The target is a PF05598 domain protein from Leptospira, annotated as a transporter, and the sequence used here may be just one domain of it. The site is mostly helical, with a few loop residues, and mixes hydrophobic side chains with polar and charged ones.

Target sequence: MYVLNFEELFGDGHPIHGFKKVIDRIDFKDFERNYQNDETGRPAISPKKVISALFYSILIGNLSMRELCRLSKLRAELIYLLLDGEELDHTFISKFRKIHKNEIAELFLKLYF

The binder is a 122-residue nanobody (VHH) that starts as: QVQLVESGGGLVQAGGSLRLSCAASGSISSINAAGWYRQAPGKQRELVAVIIGGEFTKYADSVEGRSTISSDNAKNTVYLQLSSLKPEDTAVYYCNAKIRLRGGGYYAEQYWGQGTQVTVSS

Numbering runs sequentially along each chain, not by an antibody scheme. All structures and effects on binding below are computed, and none has been tested experimentally.

## Round 1: Asn32Tyr, Val50Met, Thr57Asn

Asn32 in CDR1 hydrogen-bonds to the target's Ile58 and Leu59 backbone and to its Tyr112. In CDR2, Val50 rests against target Leu109 and Phe113, while Thr57 grazes target Ala105. With all three replaced, the variant ranks lower than the start and has no reliable modeled pose. A bulky tyrosine may be unable to reproduce asparagine's close backbone bonds, though the other replacements could also contribute.

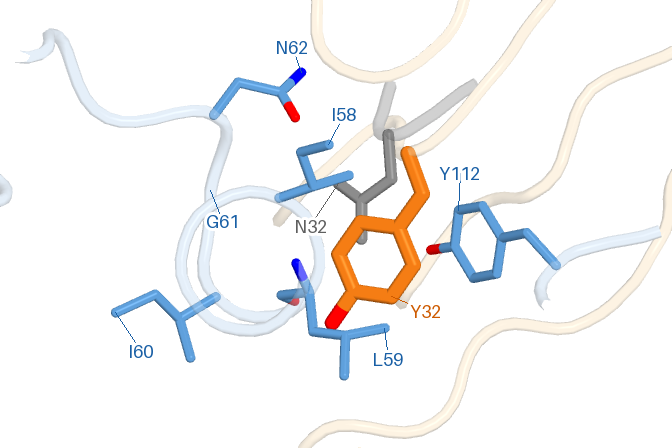
Asn32Tyr overlaid on the earlier pose, with the old side chain gray, the new one orange, and target residues including Ile58, Leu59 and Tyr112 blue. These views use one predicted model apiece and draw its polar contacts as dashes; a bond that most other predictions lack is treated as absent in the text.

## Round 2: Ala108Asn, Gln110His

In CDR3, Ala108 and Gln110 only brush target Tyr112 and Phe113, respectively. Predicted binding is essentially unchanged by the pair, so the starting design stays.

Asn108 gains a hydrogen bond to the target's Leu59 backbone, and binder Tyr106 gains one to target Glu77. However, binder Asn32 and Lys98 lose their bonds to target Tyr112, and binder Phe56 slips off target Ile58. The gains and losses plausibly cancel.

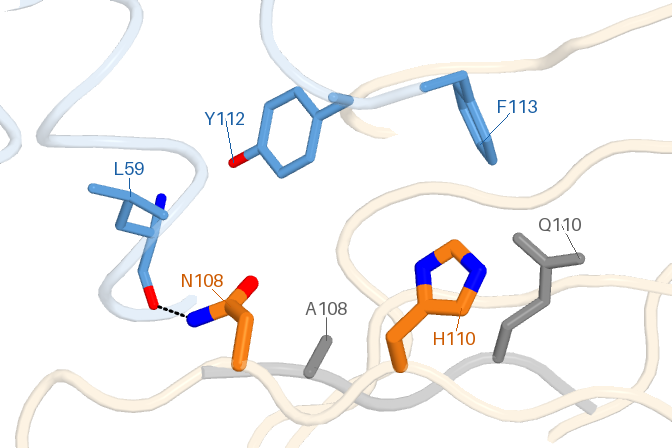
Ala108Asn and Gln110His beside target Leu59, Tyr112 and Phe113.

## Round 3: Phe56Ala, Tyr106Ile

Phe56 in CDR2 nestles among the target's Ile58, Arg97, Ile104, Ala105 and Phe108, and Tyr106 in CDR3 lies against target Pro15. Replacing both is expected to reduce affinity sharply, and no convincing pose emerges. Alanine would leave most of the phenyl ring's space empty, which is a likely cause, although this round cannot separate the two replacements.

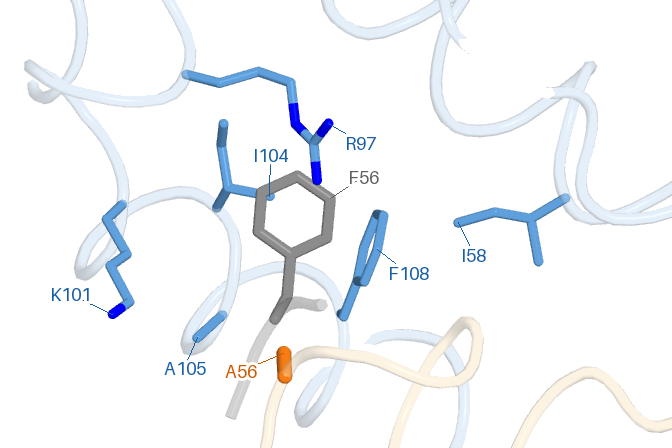
Phe56Ala among target residues including Ile58, Ile104 and Phe108.

## Round 4: Arg100Ser

Arg100 in CDR3 hydrogen-bonds to the backbone of target Ile60. The serine variant ranks about level with the start and is not kept. Ser100 loses that bond and just skims target Leu59, suggesting that the bond adds little. A long, flexible side chain can cost about as much to immobilize as its hydrogen bond returns.

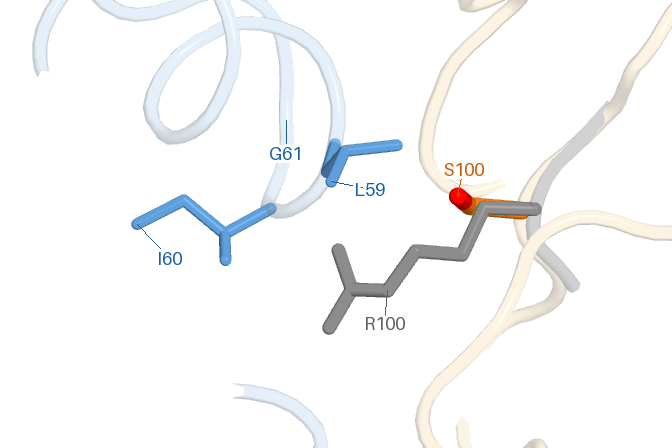
Arg100Ser near target Leu59, Ile60 and Gly61.

## Round 5: Phe56His, Thr57Ser

Binder Phe56 occupies the largely hydrophobic patch around target Ile58 and Ile104, with binder Thr57 at its edge by target Ala105. This variant ranks far lower and cannot be placed with confidence. Histidine keeps a ring, but a smaller and more polar one that probably suits the patch poorly. Serine may also alter the loop's conformation.

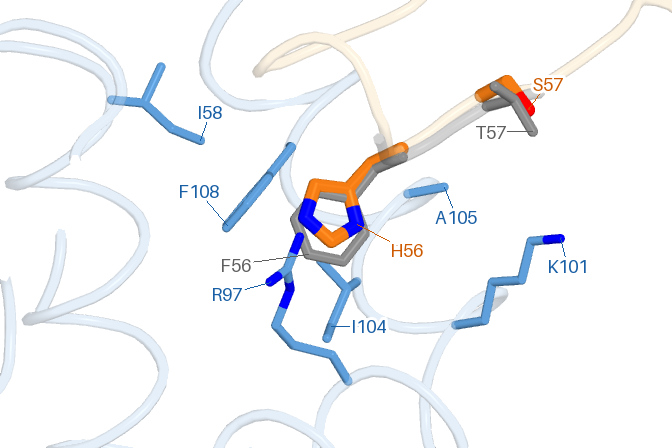
Phe56His and Thr57Ser with target residues including Ile58, Ile104 and Ala105.

## Round 6: Ile52Gly, Glu55Asp, Phe56Pro

In CDR2, Ile52 contacts the target's Ile58, Phe108, Leu109 and Phe113, Glu55 forms a salt bridge with target Arg97, and Phe56 fills the adjoining patch. Predicted binding is greatly reduced, with no dependable pose. Glycine and proline remove much of the loop's hydrophobic surface and may reshape its backbone, while aspartate shortens the reach of the charge.

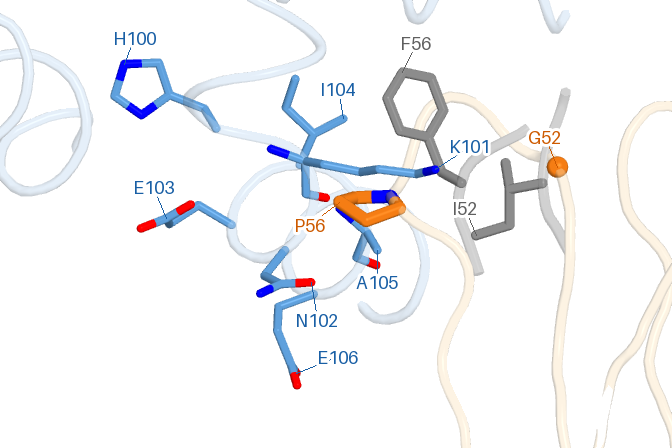
Phe56Pro and Ile52Gly overlaid on the earlier pose, with target residues His100 through Glu106.

## Round 7: Ile31Leu, Phe56Glu

Ile31 in CDR1 hydrogen-bonds through its backbone to target Asn62, and binder Phe56 lies against target Arg97 and its hydrophobic neighbors. The pair of replacements ranks far below the start and leaves the pose unresolved. Leucine could keep a backbone bond, so suspicion falls on glutamate: burying a charge among nonpolar groups is costly, even near an arginine.

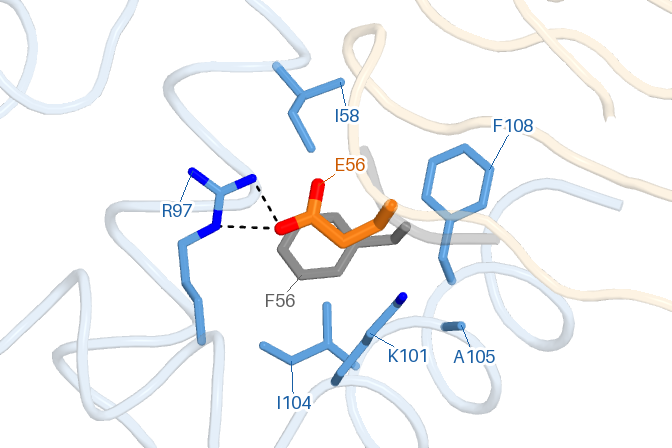
Phe56Glu amid target residues including Ile58, Arg97 and Lys101.

## Round 8: Asn32Val, Gly53Gln, Glu55Asp

Binder Asn32 bonds to the target backbone at Ile58 and Leu59, binder Gly53 lightly touches target Ile58 and Asn62, and binder Glu55 pairs with target Arg97. A large loss of affinity is expected from this combination, and the modeled placement is unreliable. Valine cannot make side-chain hydrogen bonds, glutamine may crowd the space beside the target, and aspartate may weaken the salt bridge.

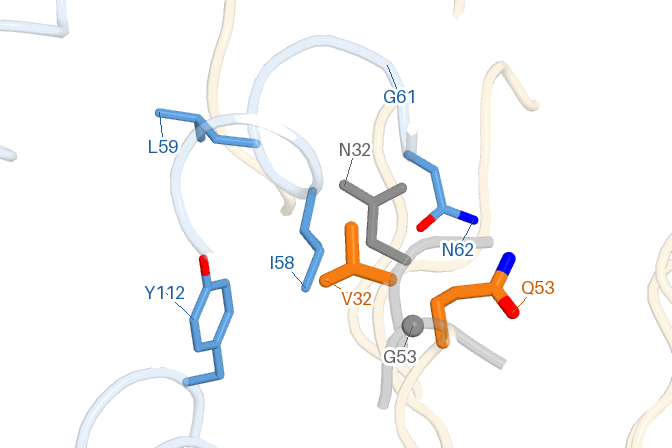
Asn32Val and Gly53Gln near target residues including Ile58, Leu59 and Asn62.

## Round 9: Asn32Leu, Tyr106Asp

Here the binder's Asn32, bonded to target Ile58, Leu59 and Tyr112, changes along with its Tyr106, which rests on target Pro15. The result ranks much lower, without a trustworthy pose, so the start remains the best design so far. Leucine is close to asparagine in size, which hints that the amide matters, but placing a charge beside the proline could also hurt.

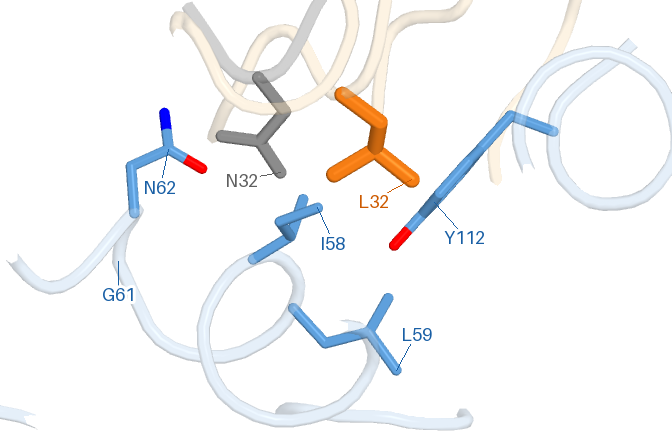
Asn32Leu beside target residues including Ile58, Leu59 and Tyr112.

## Round 10: Gly54Asn, Lys98Leu, Ala108Asn

Gly54 in CDR2 has no steady contact with the target. In CDR3, Lys98 lies across target Tyr112 and Phe113 and bonds to the backbone of that tyrosine, which Ala108 grazes. Together the replacements are expected to enhance affinity, and all three are carried forward.

Leu98 gives up the hydrogen bond but adds target Phe108 to its aromatic partners. Binder Asn108 sits against target Leu59 and bonds to its backbone, while binder Asn54 brushes target Asn62. Nearby, binder Ala33 shifts from target Tyr112 to Phe108, binder Ile52 shifts from target Leu109 to Ala105, and binder Asn32 loses its bond to target Tyr112. Leucine plausibly suits the aromatic cluster better than a charged lysine, though no replacement can be credited alone.

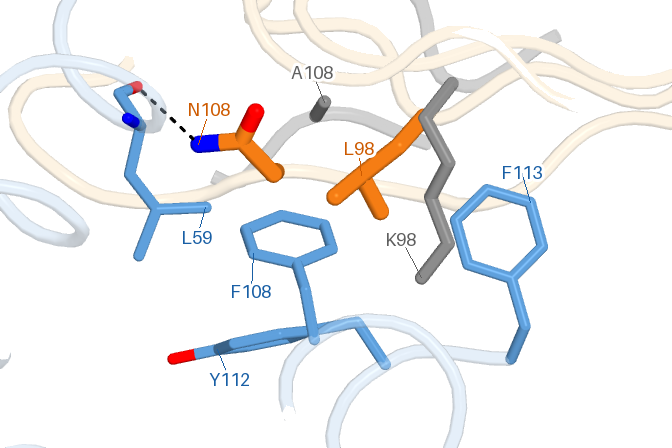
Lys98Leu and Ala108Asn with target Leu59, Phe108, Tyr112 and Phe113.

## Round 11: Gln110His

In the best design so far, Gln110 hydrogen-bonds to the backbone of target Tyr112. Histidine leaves predicted binding about the same and is not adopted. It preserves the bond and adds contact with target Phe113, but binder Phe56 loses touch with target Ile58, perhaps offsetting the gain.

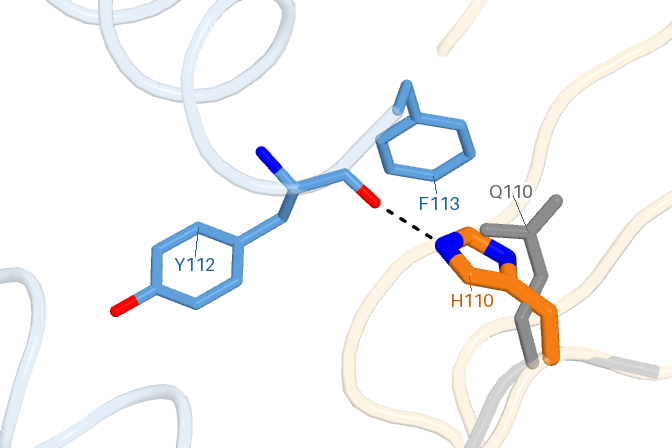
Gln110His next to target Tyr112 and Phe113.

## Round 12: Val50Phe

Binder Val50 now contacts only Leu109 on the target. With phenylalanine there, predicted binding is improved, and this becomes the best design so far. The ring reaches both target Leu109 and Phe113, and binder Ile52 regains contact with that leucine. This gain belongs to a single replacement, and it probably comes from filling hydrophobic space that valine leaves open.

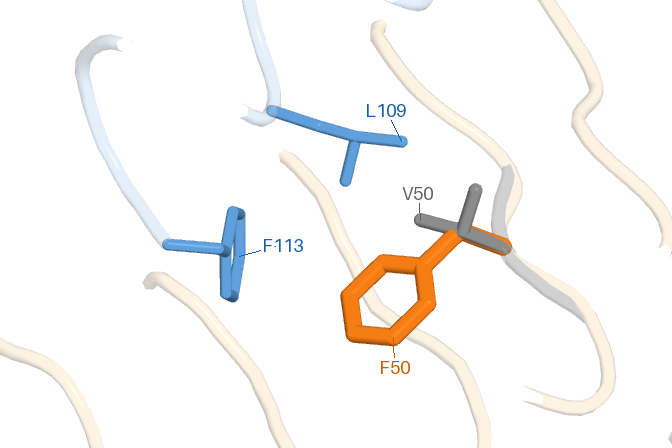
Val50Phe against target Leu109 and Phe113.

## Round 13: Phe56Tyr, Arg100Tyr, Tyr107Trp

Binder Phe56 is now surrounded by target Leu54, Ile58, Arg97, Lys101, Ile104 and Ala105. In CDR3, Arg100 touches target Ile60 and bonds to its backbone, and Tyr107 leans on target Pro15. The variant ranks about the same and is set aside.

Tyr56 retains only target Ile104 and Ala105, Tyr100 lies along target Ile60 and Gly61, and Trp107 stays on the proline. A six-membered aromatic ring thus seems tolerated at binder position 56, unless the other replacements are masking a cost.

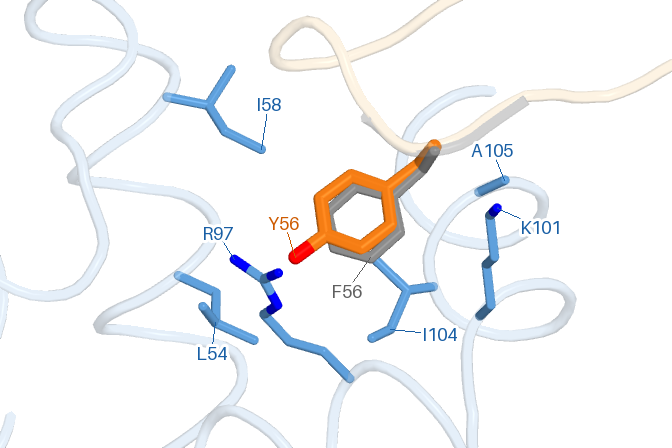
Phe56Tyr among target residues including Arg97, Ile104 and Ala105.

## Round 14: Ala33Asp, Phe56Ile, Arg100Tyr

Ala33 in CDR1 tucks against target Phe108 and Phe113, binder Phe56 fills its patch around target Ile104, and binder Arg100 bonds to target Ile60. Predicted binding falls steeply, and no credible pose is found. Because Arg100Tyr appears in the neutral round 13 variant, the likelier causes are a carboxylate pressed against phenyl rings, the loss of the Phe56 ring, or both.

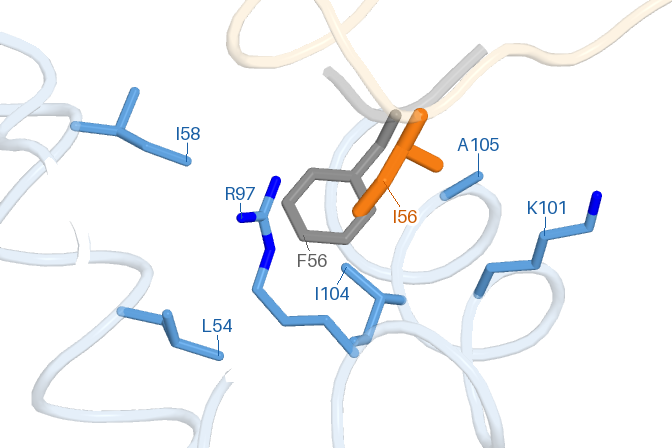
Phe56Ile with target residues including Leu54, Ile58 and Ile104.

## Round 15: Gly53Arg, Tyr106Leu, Asn108Tyr

Binder Gly53 skims target Ile58 and Asn62. In CDR3, Tyr106 now touches target His14, Pro15 and Ile60 and hydrogen-bonds to target Glu77, while Asn108 bonds to the target's Leu59 backbone. This set ranks far below the best design so far and yields no clear pose. Arginine and tyrosine may be too large for positions so near the target, but there are no reliable contacts to confirm it.

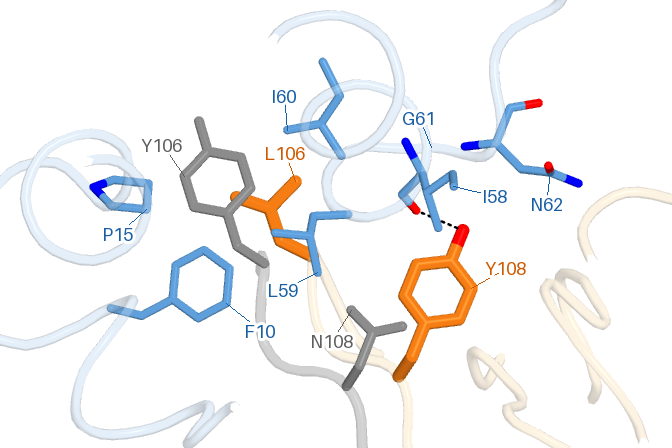
Tyr106Leu and Asn108Tyr near target residues including Pro15, Leu59 and Ile60.

## Round 16: Tyr106Ile, Tyr107Asn

Both CDR3 tyrosines touch target Pro15, and Tyr106 also reaches target His14, Ile60 and Glu77. The double replacement ranks higher and is kept.

Ile106 gives up the bond to target Glu77 and settles among target Pro15, Phe19, Tyr56 and Leu59. Asn107 still touches the proline, and binder Asn54 moves against target Asn62. Better hydrophobic packing is a plausible reason, though neither replacement is tested alone. Since round 3 also includes Tyr106Ile, that loss now points more strongly to Phe56Ala.

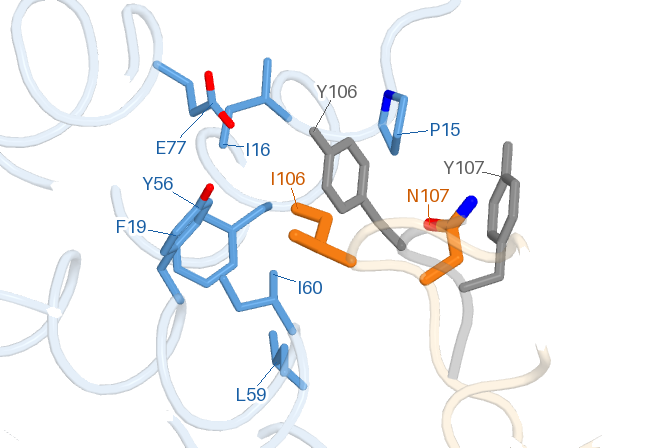
Tyr106Ile and Tyr107Asn with target residues including Pro15, Phe19, Tyr56 and Leu59.

## The resulting design

The best design overall comes from round 16 and carries Val50Phe, Gly54Asn, Lys98Leu, Tyr106Ile, Tyr107Asn and Ala108Asn. It ranks far higher than the start, and its interface is predicted with moderate confidence.

Final sequence: QVQLVESGGGLVQAGGSLRLSCAASGSISSINAAGWYRQAPGKQRELVAFIIGNEFTKYADSVEGRSTISSDNAKNTVYLQLSSLKPEDTAVYYCNALIRLRGGGINNEQYWGQGTQVTVSS

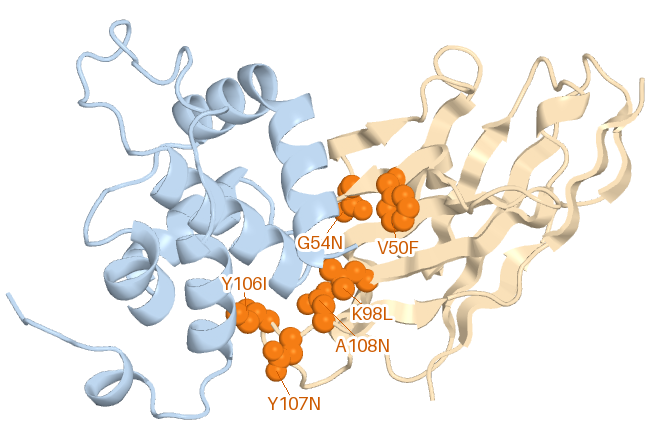
The whole final complex, with the target pale blue, the binder pale orange, and side chains that differ from the start as orange spheres.

## What this target wants

The predictions favor broad hydrophobic coverage. The binder's Ala33, Phe50, Ile52 and Leu98 cover the target's Phe108, Leu109, Tyr112 and Phe113, while binder Ile106 fits the patch around target Phe19 and Tyr56. Binder position 56 appears to need phenylalanine or possibly tyrosine. Every variant with anything else there ranks far lower, although each also carries other replacements.

Polar side chains are favored where they have a specific partner. Binder Asn32 and Asn108 bond to the target backbone around Leu59, binder Gln110 bonds to the backbone of target Tyr112, and binder Glu55 and Lys58 form salt bridges with target Arg97 and Glu106. Binder positions 100 and 107 look more permissive, and histidine serves about as well as glutamine at 110.

On the less direct evidence of combined replacements, the predictions argue against removing the binder's Asn32 amide, enlarging its Gly53, putting a charge at its position 33 or 56, or stripping hydrophobic bulk from CDR2.